Biochemist: What surface does this minibinder cover on its target, a diguanylate cyclase from Kordiimonadales?

Target: MSVGRDTAVRDSLTGLRNMLSFEDLAEVMFANLQRRARQAVFARVEIANLKAVRATEGDEAADTLVRAVASILALHSRASDVLARVSDGAFALLMTDMDPSFVNTYFAHLMTRLEAAEVSTPNGVVRAVLNAGVSVSREGSVEDRLAHAHELAADARHMGPGKHQIELVVTE

Starting binder: MKEEARKAFYKAIKKKRGKEEADEAIVFIDLSGPNQVEDSLHYAKKVLTPEEYEKFKKEFLKLENQ

Structure prediction before any mutation:
């Protein structure tokens, strides 16, 4: 697999994996966890105000904010984590070997840290408004887990700025 | 991870990036799961220069393996 600046596997703005690369790696990793009856943590992190920032402060400001969020996510990702930018203002994270009892505390700290992401513009400092959805499960497909994380992020966004939702999926 | 190694990690991050970042880093390492040694090295590699990292790694692993 080619690494680095290859656009087939990497997002050119942030250097993170892209959606296709994330999905390919996640398929292998999740299947392995499922065989061992182990749960995976799939998370979606969204910059809720990115469209507004792009509209009011321009593309360069918005892109700087995206890079700032990506940097914080990358800094706090573990060696085993898979992190990708999956759309303009959204990121996906797969965590393996994370104790489910620590997930809520981990993401509470991560969301607080992400509040430091900002960009200076001629109109002042603009900070990222983050929301996240976290699906903890050993069931279904990667697509199911990403869709669930997406739904939880949307629910969190409805609850307000900076909110996140975590759900342990138990089928049966 | 042994407490002496954990303290060496904290000290290295604090020296490079200050107390506030070191306090946050150690929280994430404490919460990271079964591979705290590897994750400490992973974090330090992202923060330290290559020369600082190699010096830290040598000391850190010595303390973990004592």
């Amino acid at each position: 697999m080619s690494v680095g600046r290859d656009t087939a596997v990497r997002d050119s703005l942030t250097g993170l994996r892209n959606m296709l690369s994330f999905e390919d790696l996640a398929e292998v990793m999740f299947a392995n966890l499922q065989r061992r009856a182990r749960q995976a943590v799939f998370a979606r992190v969204e910059i809720a105000n990115l469209k507004a920032v792009r509209a009011t402060e321009g593309d360069e400001a918005a892109d700087t904010l995206v890079r700032a969020v990506a940097s914080i996510l990358a800094l706090h990702s573990r060696a085993s984590d898979v992190l990708a930018r999956v759309s303009d203002g959204a990121f996906a994270l797969l965590m393996t070997d994370m104790d489910p009892s620590f997930v809520n505390t981990y993401f509470a700290h991560l969301m607080t840290r992400l509040e430091a992401a900002e960009v200076s513009t001629p109109n002042g400092v603009v900070r990222a408004v983050l929301n996240a959805g976290v699906s903890v499960s050993r069931e279904g497909s990667v697509e199911d887990r990403l869709a669930h994380a997406h739904e939880l992020a949307a629910d969190a966004r409805h609850m307000g700025p900076g909110k996140h939702q975590i759900e342990l999926v138990v089928t049966e | 991870m042994k407490e002496e190694a954990r303290k060496a990690f904290y000290k290295a991050i604090k020296k490079k990036r200050g107390k506030e970042e070191a306090d946050e880093a150690i929280v994430f390492i404490d919460l990271s799961g079964p591979n705290q040694v590897e994750d400490s090295l992973h974090y330090a590699k992202k923060v330290l220069t290559p020369e600082e990292y190699e010096k830290f790694k040598k000391e850190f692993l010595k303390l973990e393996n004592q």

Structural biologist: The binder's second helix lies against the target's His76 and a helical stretch from Phe102 to Arg113. Its third helix meets the target's Ala74 to Ala79, where a helix runs into a loop. Every structure and binding effect here is computed, not measured.

Biochemist: Which binds more strongly, the starting sequence or a variant with Glu24Gln and Phe28Tyr?

Structural biologist: The starting sequence, by far, in the predictions. The variant has no reliable placement. Glu24 originally touches the target's Arg113, while Phe28 nestles among its His76, Tyr106, His109 and Leu110. Burying a hydroxyl or losing the charge could each be costly.

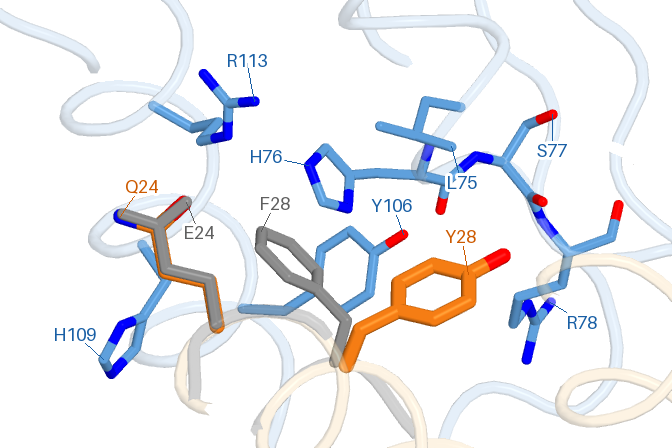
Glu24Gln and Phe28Tyr overlaid on the earlier pose near target His76, Tyr106 and Arg113, with old side chains gray, new ones orange and target residues blue. Here and below, any dashes link polar atoms that lie close in one sampled model; the discussion ignores those that don't recur across predictions.

Biochemist: Is the variant with Ser32Asp and Tyr43Leu a poorer binder?

Structural biologist: Yes, it is predicted to be much poorer, with no dependable pose. In the parent sequence, Ser32 makes a backbone hydrogen bond to the target's Arg78, and Tyr43 rests on its Leu75. Either mutation could be responsible.

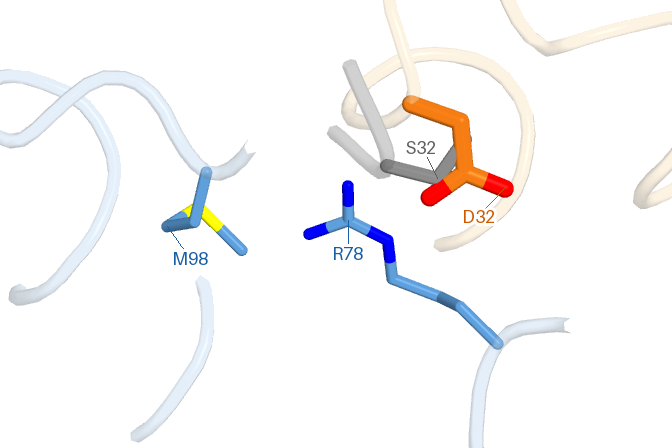
Ser32Asp beside target Arg78 and Met98.

Biochemist: Is Lys46Arg worth making?

Structural biologist: Probably not; binding is predicted to fall. Lys46 hydrogen-bonds to the target's backbone at Ala74, Leu75 and Ser77. Arginine merely leans on Ala74 and Leu75, and the binder's Phe28 shifts away from the target's His109 and Leu110. Lysine's compact ammonium group seems to fit this helix end better.

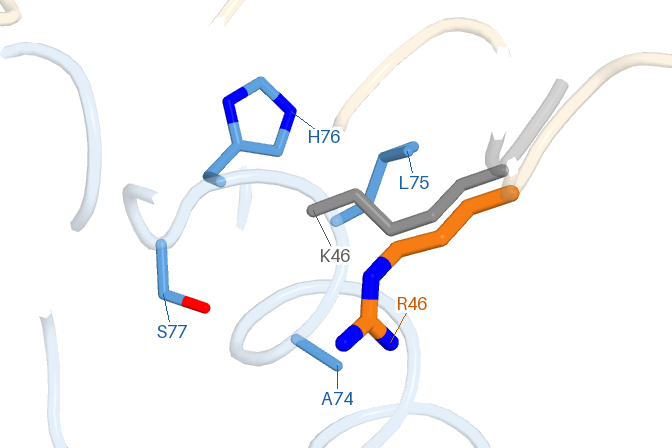
Lys46Arg with target Ala74 through Ser77.

Biochemist: Is Leu31Tyr better, worse or the same?

Structural biologist: Far worse, by prediction, and no convincing complex emerges. Leu31 fits against the target's Phe102, Thr105 and Tyr106, where a long aromatic side chain may lack room.

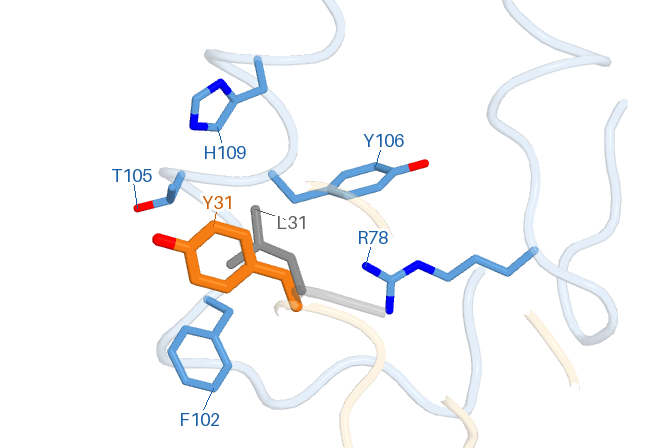
Leu31Tyr near target Phe102, Thr105 and Tyr106.

Biochemist: What would you anticipate from Arg17Leu?

Structural biologist: An improvement in predicted binding. Neither residue, on the binder's first helix, keeps steady contact with the target, so the interface doesn't explain it. Leu17 joins the parent sequence.

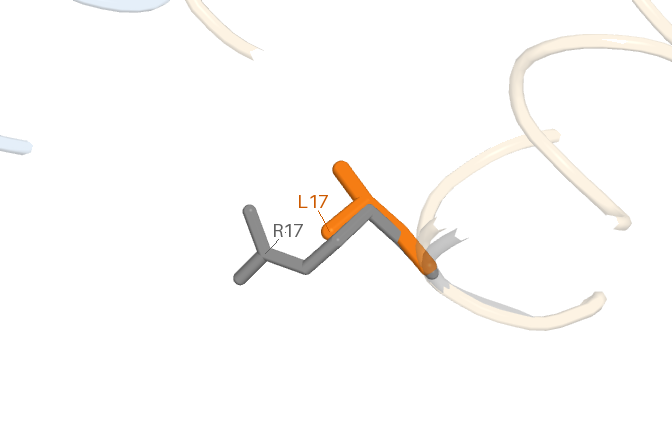
Arg17Leu, with no target residue close enough to draw.

Biochemist: How does Phe28Ile rank against that parent sequence?

Structural biologist: The parent is predicted to bind much more strongly. Isoleucine keeps the target's His76 and Tyr106 but loses His109, Leu110 and Arg113, and the binder's Leu31 comes off the target's Phe102. Being hydrophobic seems insufficient without the ring's reach.

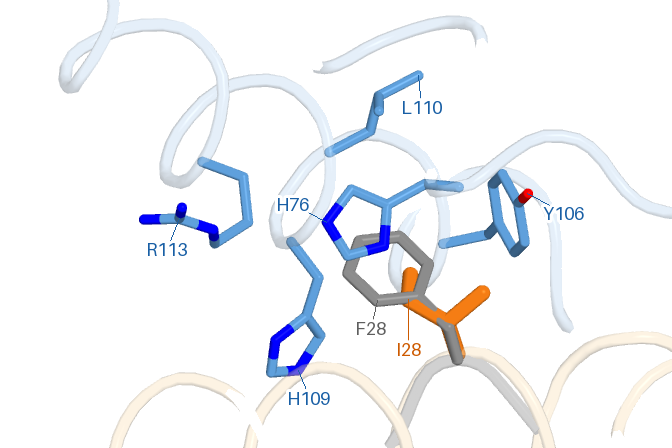
Phe28Ile among target His76, Tyr106, His109, Leu110 and Arg113.

Biochemist: Does Val47Ile make a poorer binder?

Structural biologist: No, an equivalent one in the predictions. Both third-helix side chains only graze the target's Leu75, so the extra carbon apparently adds little. Val47 stays.

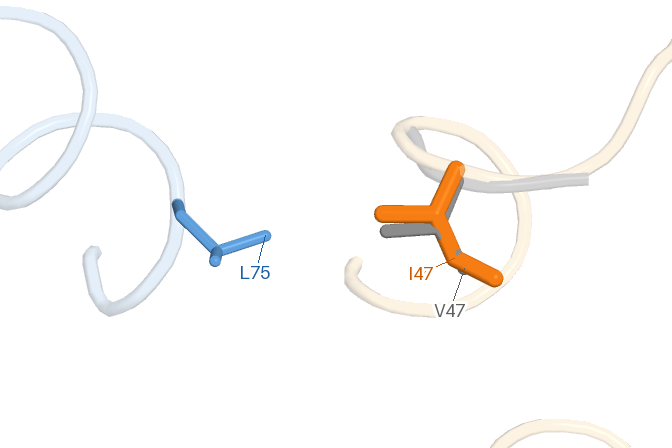
Val47Ile next to target Leu75.

Biochemist: And Glu38Arg, is that worthwhile?

Structural biologist: Probably, yes; a gain in binding is predicted. Glutamate, on the third helix, simply touches the target's Ala79. Arginine keeps that, hydrogen-bonds to Ser80 and forms a salt bridge with Asp97. This apparently outweighs the binder's Ser32 and Pro34 leaving the target's Arg78 and Asp97. Arg38 is carried forward.

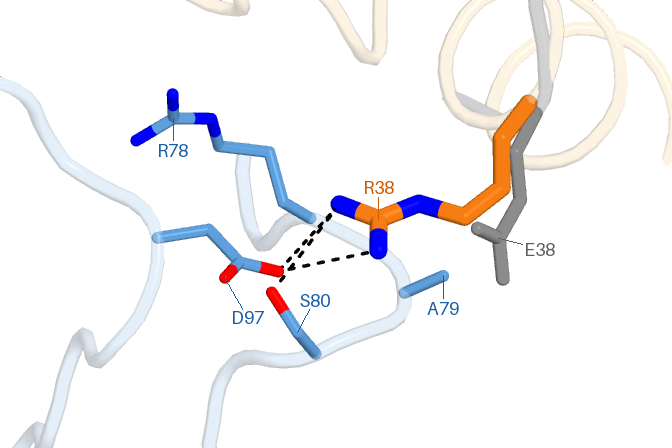
Glu38Arg with target Ala79, Ser80 and Asp97.

Biochemist: Do Glu24Ile and Asn35Tyr together come out better, worse or the same?

Structural biologist: Better, as modelled. Ile24 lies against the target's Arg113 as glutamate did, though the binder's Phe28 loses touch with that arginine. In the binder's loop, Tyr35 settles on the target's Asp97, which asparagine only brushed. Either could supply the gain, and both enter the parent sequence.

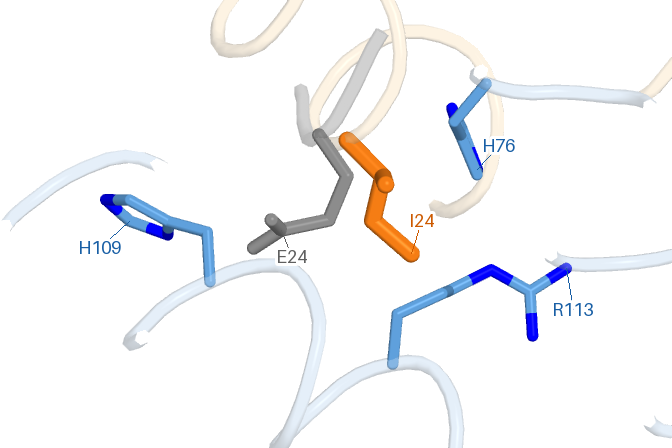
Glu24Ile near target His76, His109 and Arg113.

Biochemist: What do you expect from Leu31Asp with Tyr35Asn?

Structural biologist: A decline in computed binding. Asp31 still meets the target's Thr105 and Tyr106 and hydrogen-bonds to His109, but loses Phe102. Asn35 trades ring packing for a hydrogen bond to the backbone of the target's Asp97. The new polar bonds seem not to repay the lost packing.

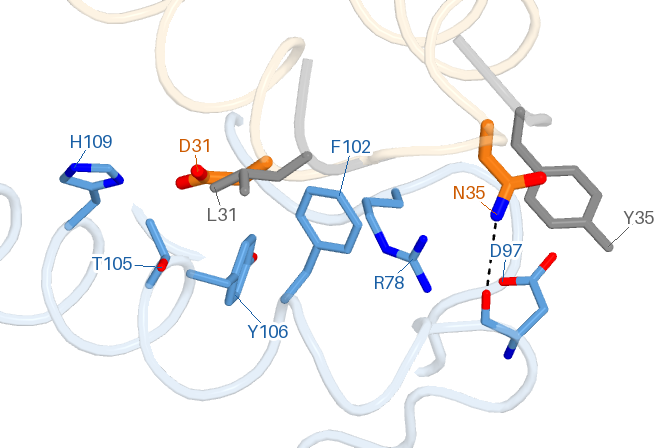
Leu31Asp and Tyr35Asn near target Asp97, Phe102, Tyr106 and His109.

Biochemist: Which is stronger, the parent sequence or Tyr43Arg plus Val47Ala?

Structural biologist: The parent, by a wide predicted margin; the variant finds no trustworthy pose. Tyr43 covers the target's Leu75, with Val47 at the fringe. A charged replacement and a smaller neighbour may leave that leucine poorly covered.

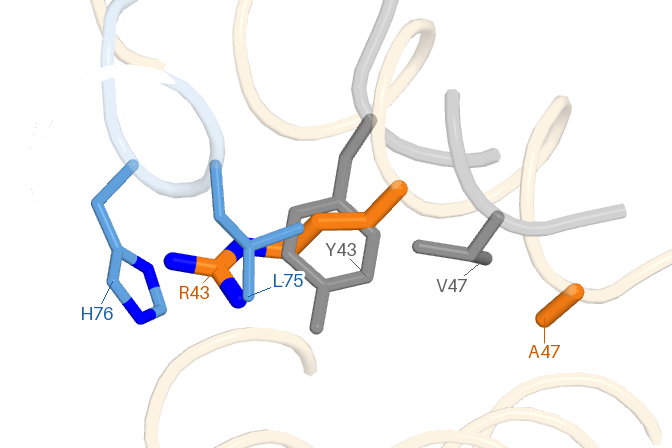
Tyr43Arg and Val47Ala overlaid on the earlier pose beside target Leu75 and His76.

Biochemist: Is the variant carrying Arg38Ser and Tyr43Trp weaker?

Structural biologist: Yes, much weaker by prediction, and its placement is uncertain. Serine cannot reproduce arginine's salt bridge to the target's Asp97, and tryptophan may be too bulky at its Leu75. I can't separate those effects.

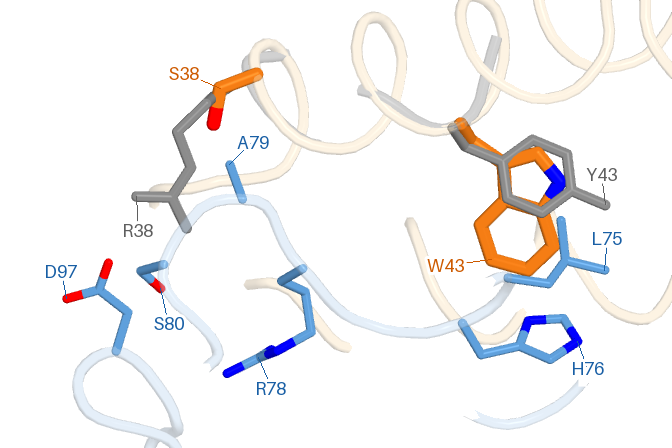
Arg38Ser and Tyr43Trp overlaid on the earlier pose near target Leu75, Ser80 and Asp97.

Biochemist: Would Arg38Leu be worth having?

Structural biologist: Probably not; predicted binding drops steeply. Leucine still touches the target's Ala79, but the bonds to Ser80 and Asp97 disappear. As a lone mutation, it suggests that arginine's charged tip is what counts.

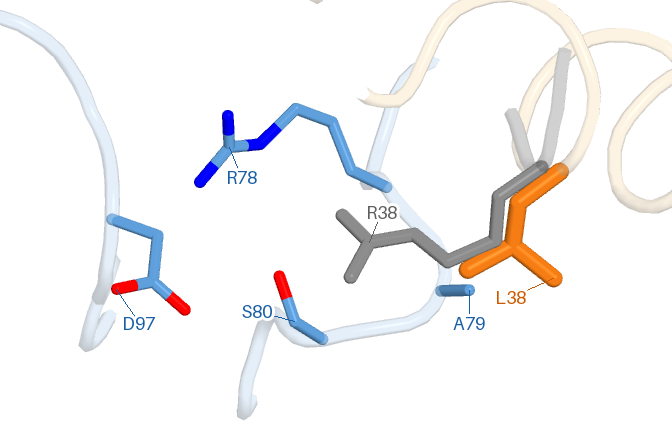
Arg38Leu with target Ala79, Ser80 and Asp97.

Biochemist: Is Val27Ile with Tyr43Leu better, worse or unchanged?

Structural biologist: Much worse, according to the prediction. Ile27 keeps valine's contact with the target's His109, but Leu43 scarcely reaches its Leu75. The binder's Asp39 also loses its hydrogen bond to the backbone of the target's Ala79. I suspect the shorter residue 43, though neither mutation is isolated.

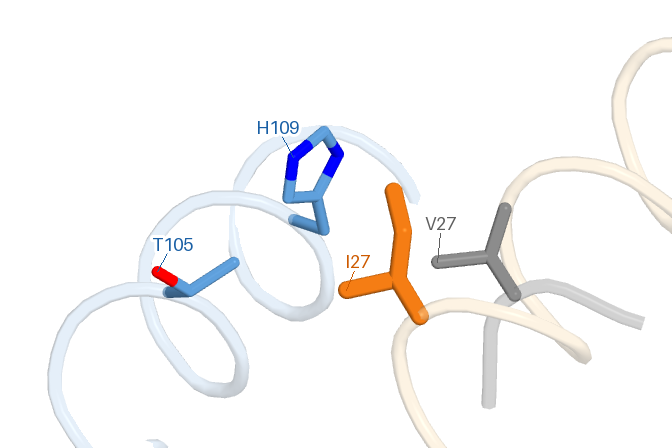
Val27Ile beside target Thr105 and His109.

Biochemist: What should happen with Tyr35Asn and Arg38Glu?

Structural biologist: Binding is expected to decline. Asn35 has no steady contact, and Glu38 keeps only the target's Ala79. The binder's Ser32 and Pro34 return to the target's Arg78 and Asp97, which may explain why the fall is milder than with Arg38Leu.

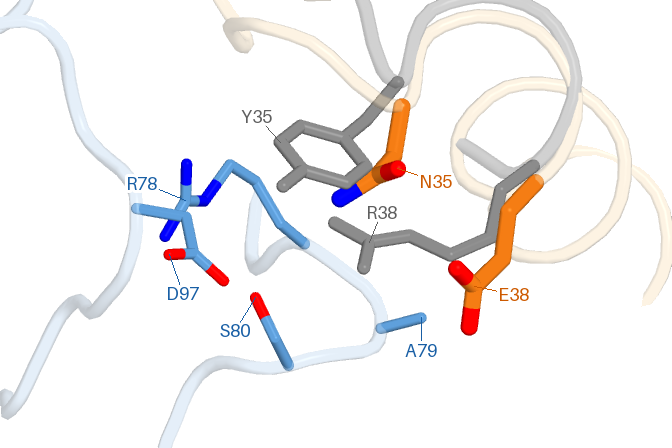
Tyr35Asn and Arg38Glu near target Ala79, Ser80 and Asp97.

Biochemist: How do you rank Glu21Tyr plus His42Tyr against the parent sequence?

Structural biologist: The parent is predicted to be far stronger, and the variant has no credible pose. Glu21 forms a salt bridge with the target's Arg113, while His42 sits against its Arg78 and Ala79. Losing the charge, crowding that loop, or both could be to blame.

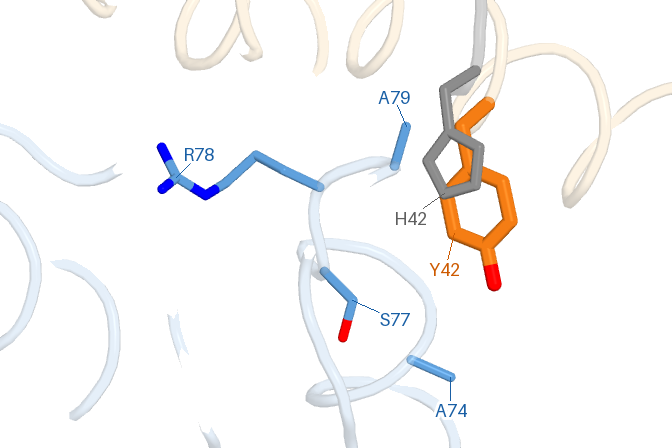
His42Tyr overlaid on the earlier pose near target Ser77, Arg78 and Ala79.

Biochemist: Which design is best overall?

Structural biologist: The one with Arg17Leu, Glu24Ile, Asn35Tyr and Glu38Arg. It has a confidently modelled interface and is predicted to bind far better than the start.

Final binder: MKEEARKAFYKAIKKKLGKEEADIAIVFIDLSGPYQVRDSLHYAKKVLTPEEYEKFKKEFLKLENQ

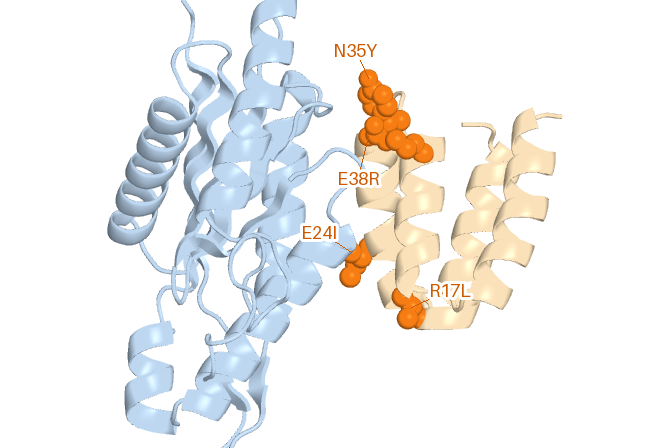
The final complex, with target pale blue, binder pale orange and side chains that differ from the start as orange spheres.

Biochemist: So what does this target want from a binder?

Structural biologist: On the second helix, the predictions favor Phe28 between the target's His76 and Leu110, and Leu31 against its Phe102 and Tyr106. On the third, they favor Lys46 bonding to the backbone around the target's Leu75, and Arg38 reaching its Ser80 and Asp97. Ile24 and Tyr35 are favored as a pair, and Leu17 helps for unclear reasons.

They also support keeping the binder's Tyr43 on the target's Leu75, Glu21 by its Arg113, and His42 against its Arg78–Ala79 loop, although those only change alongside other mutations. Asp39, never mutated, bonds to that same loop. The predictions argue against isoleucine at 28, tyrosine at 31, arginine at 46, and giving up the positive charge at 38.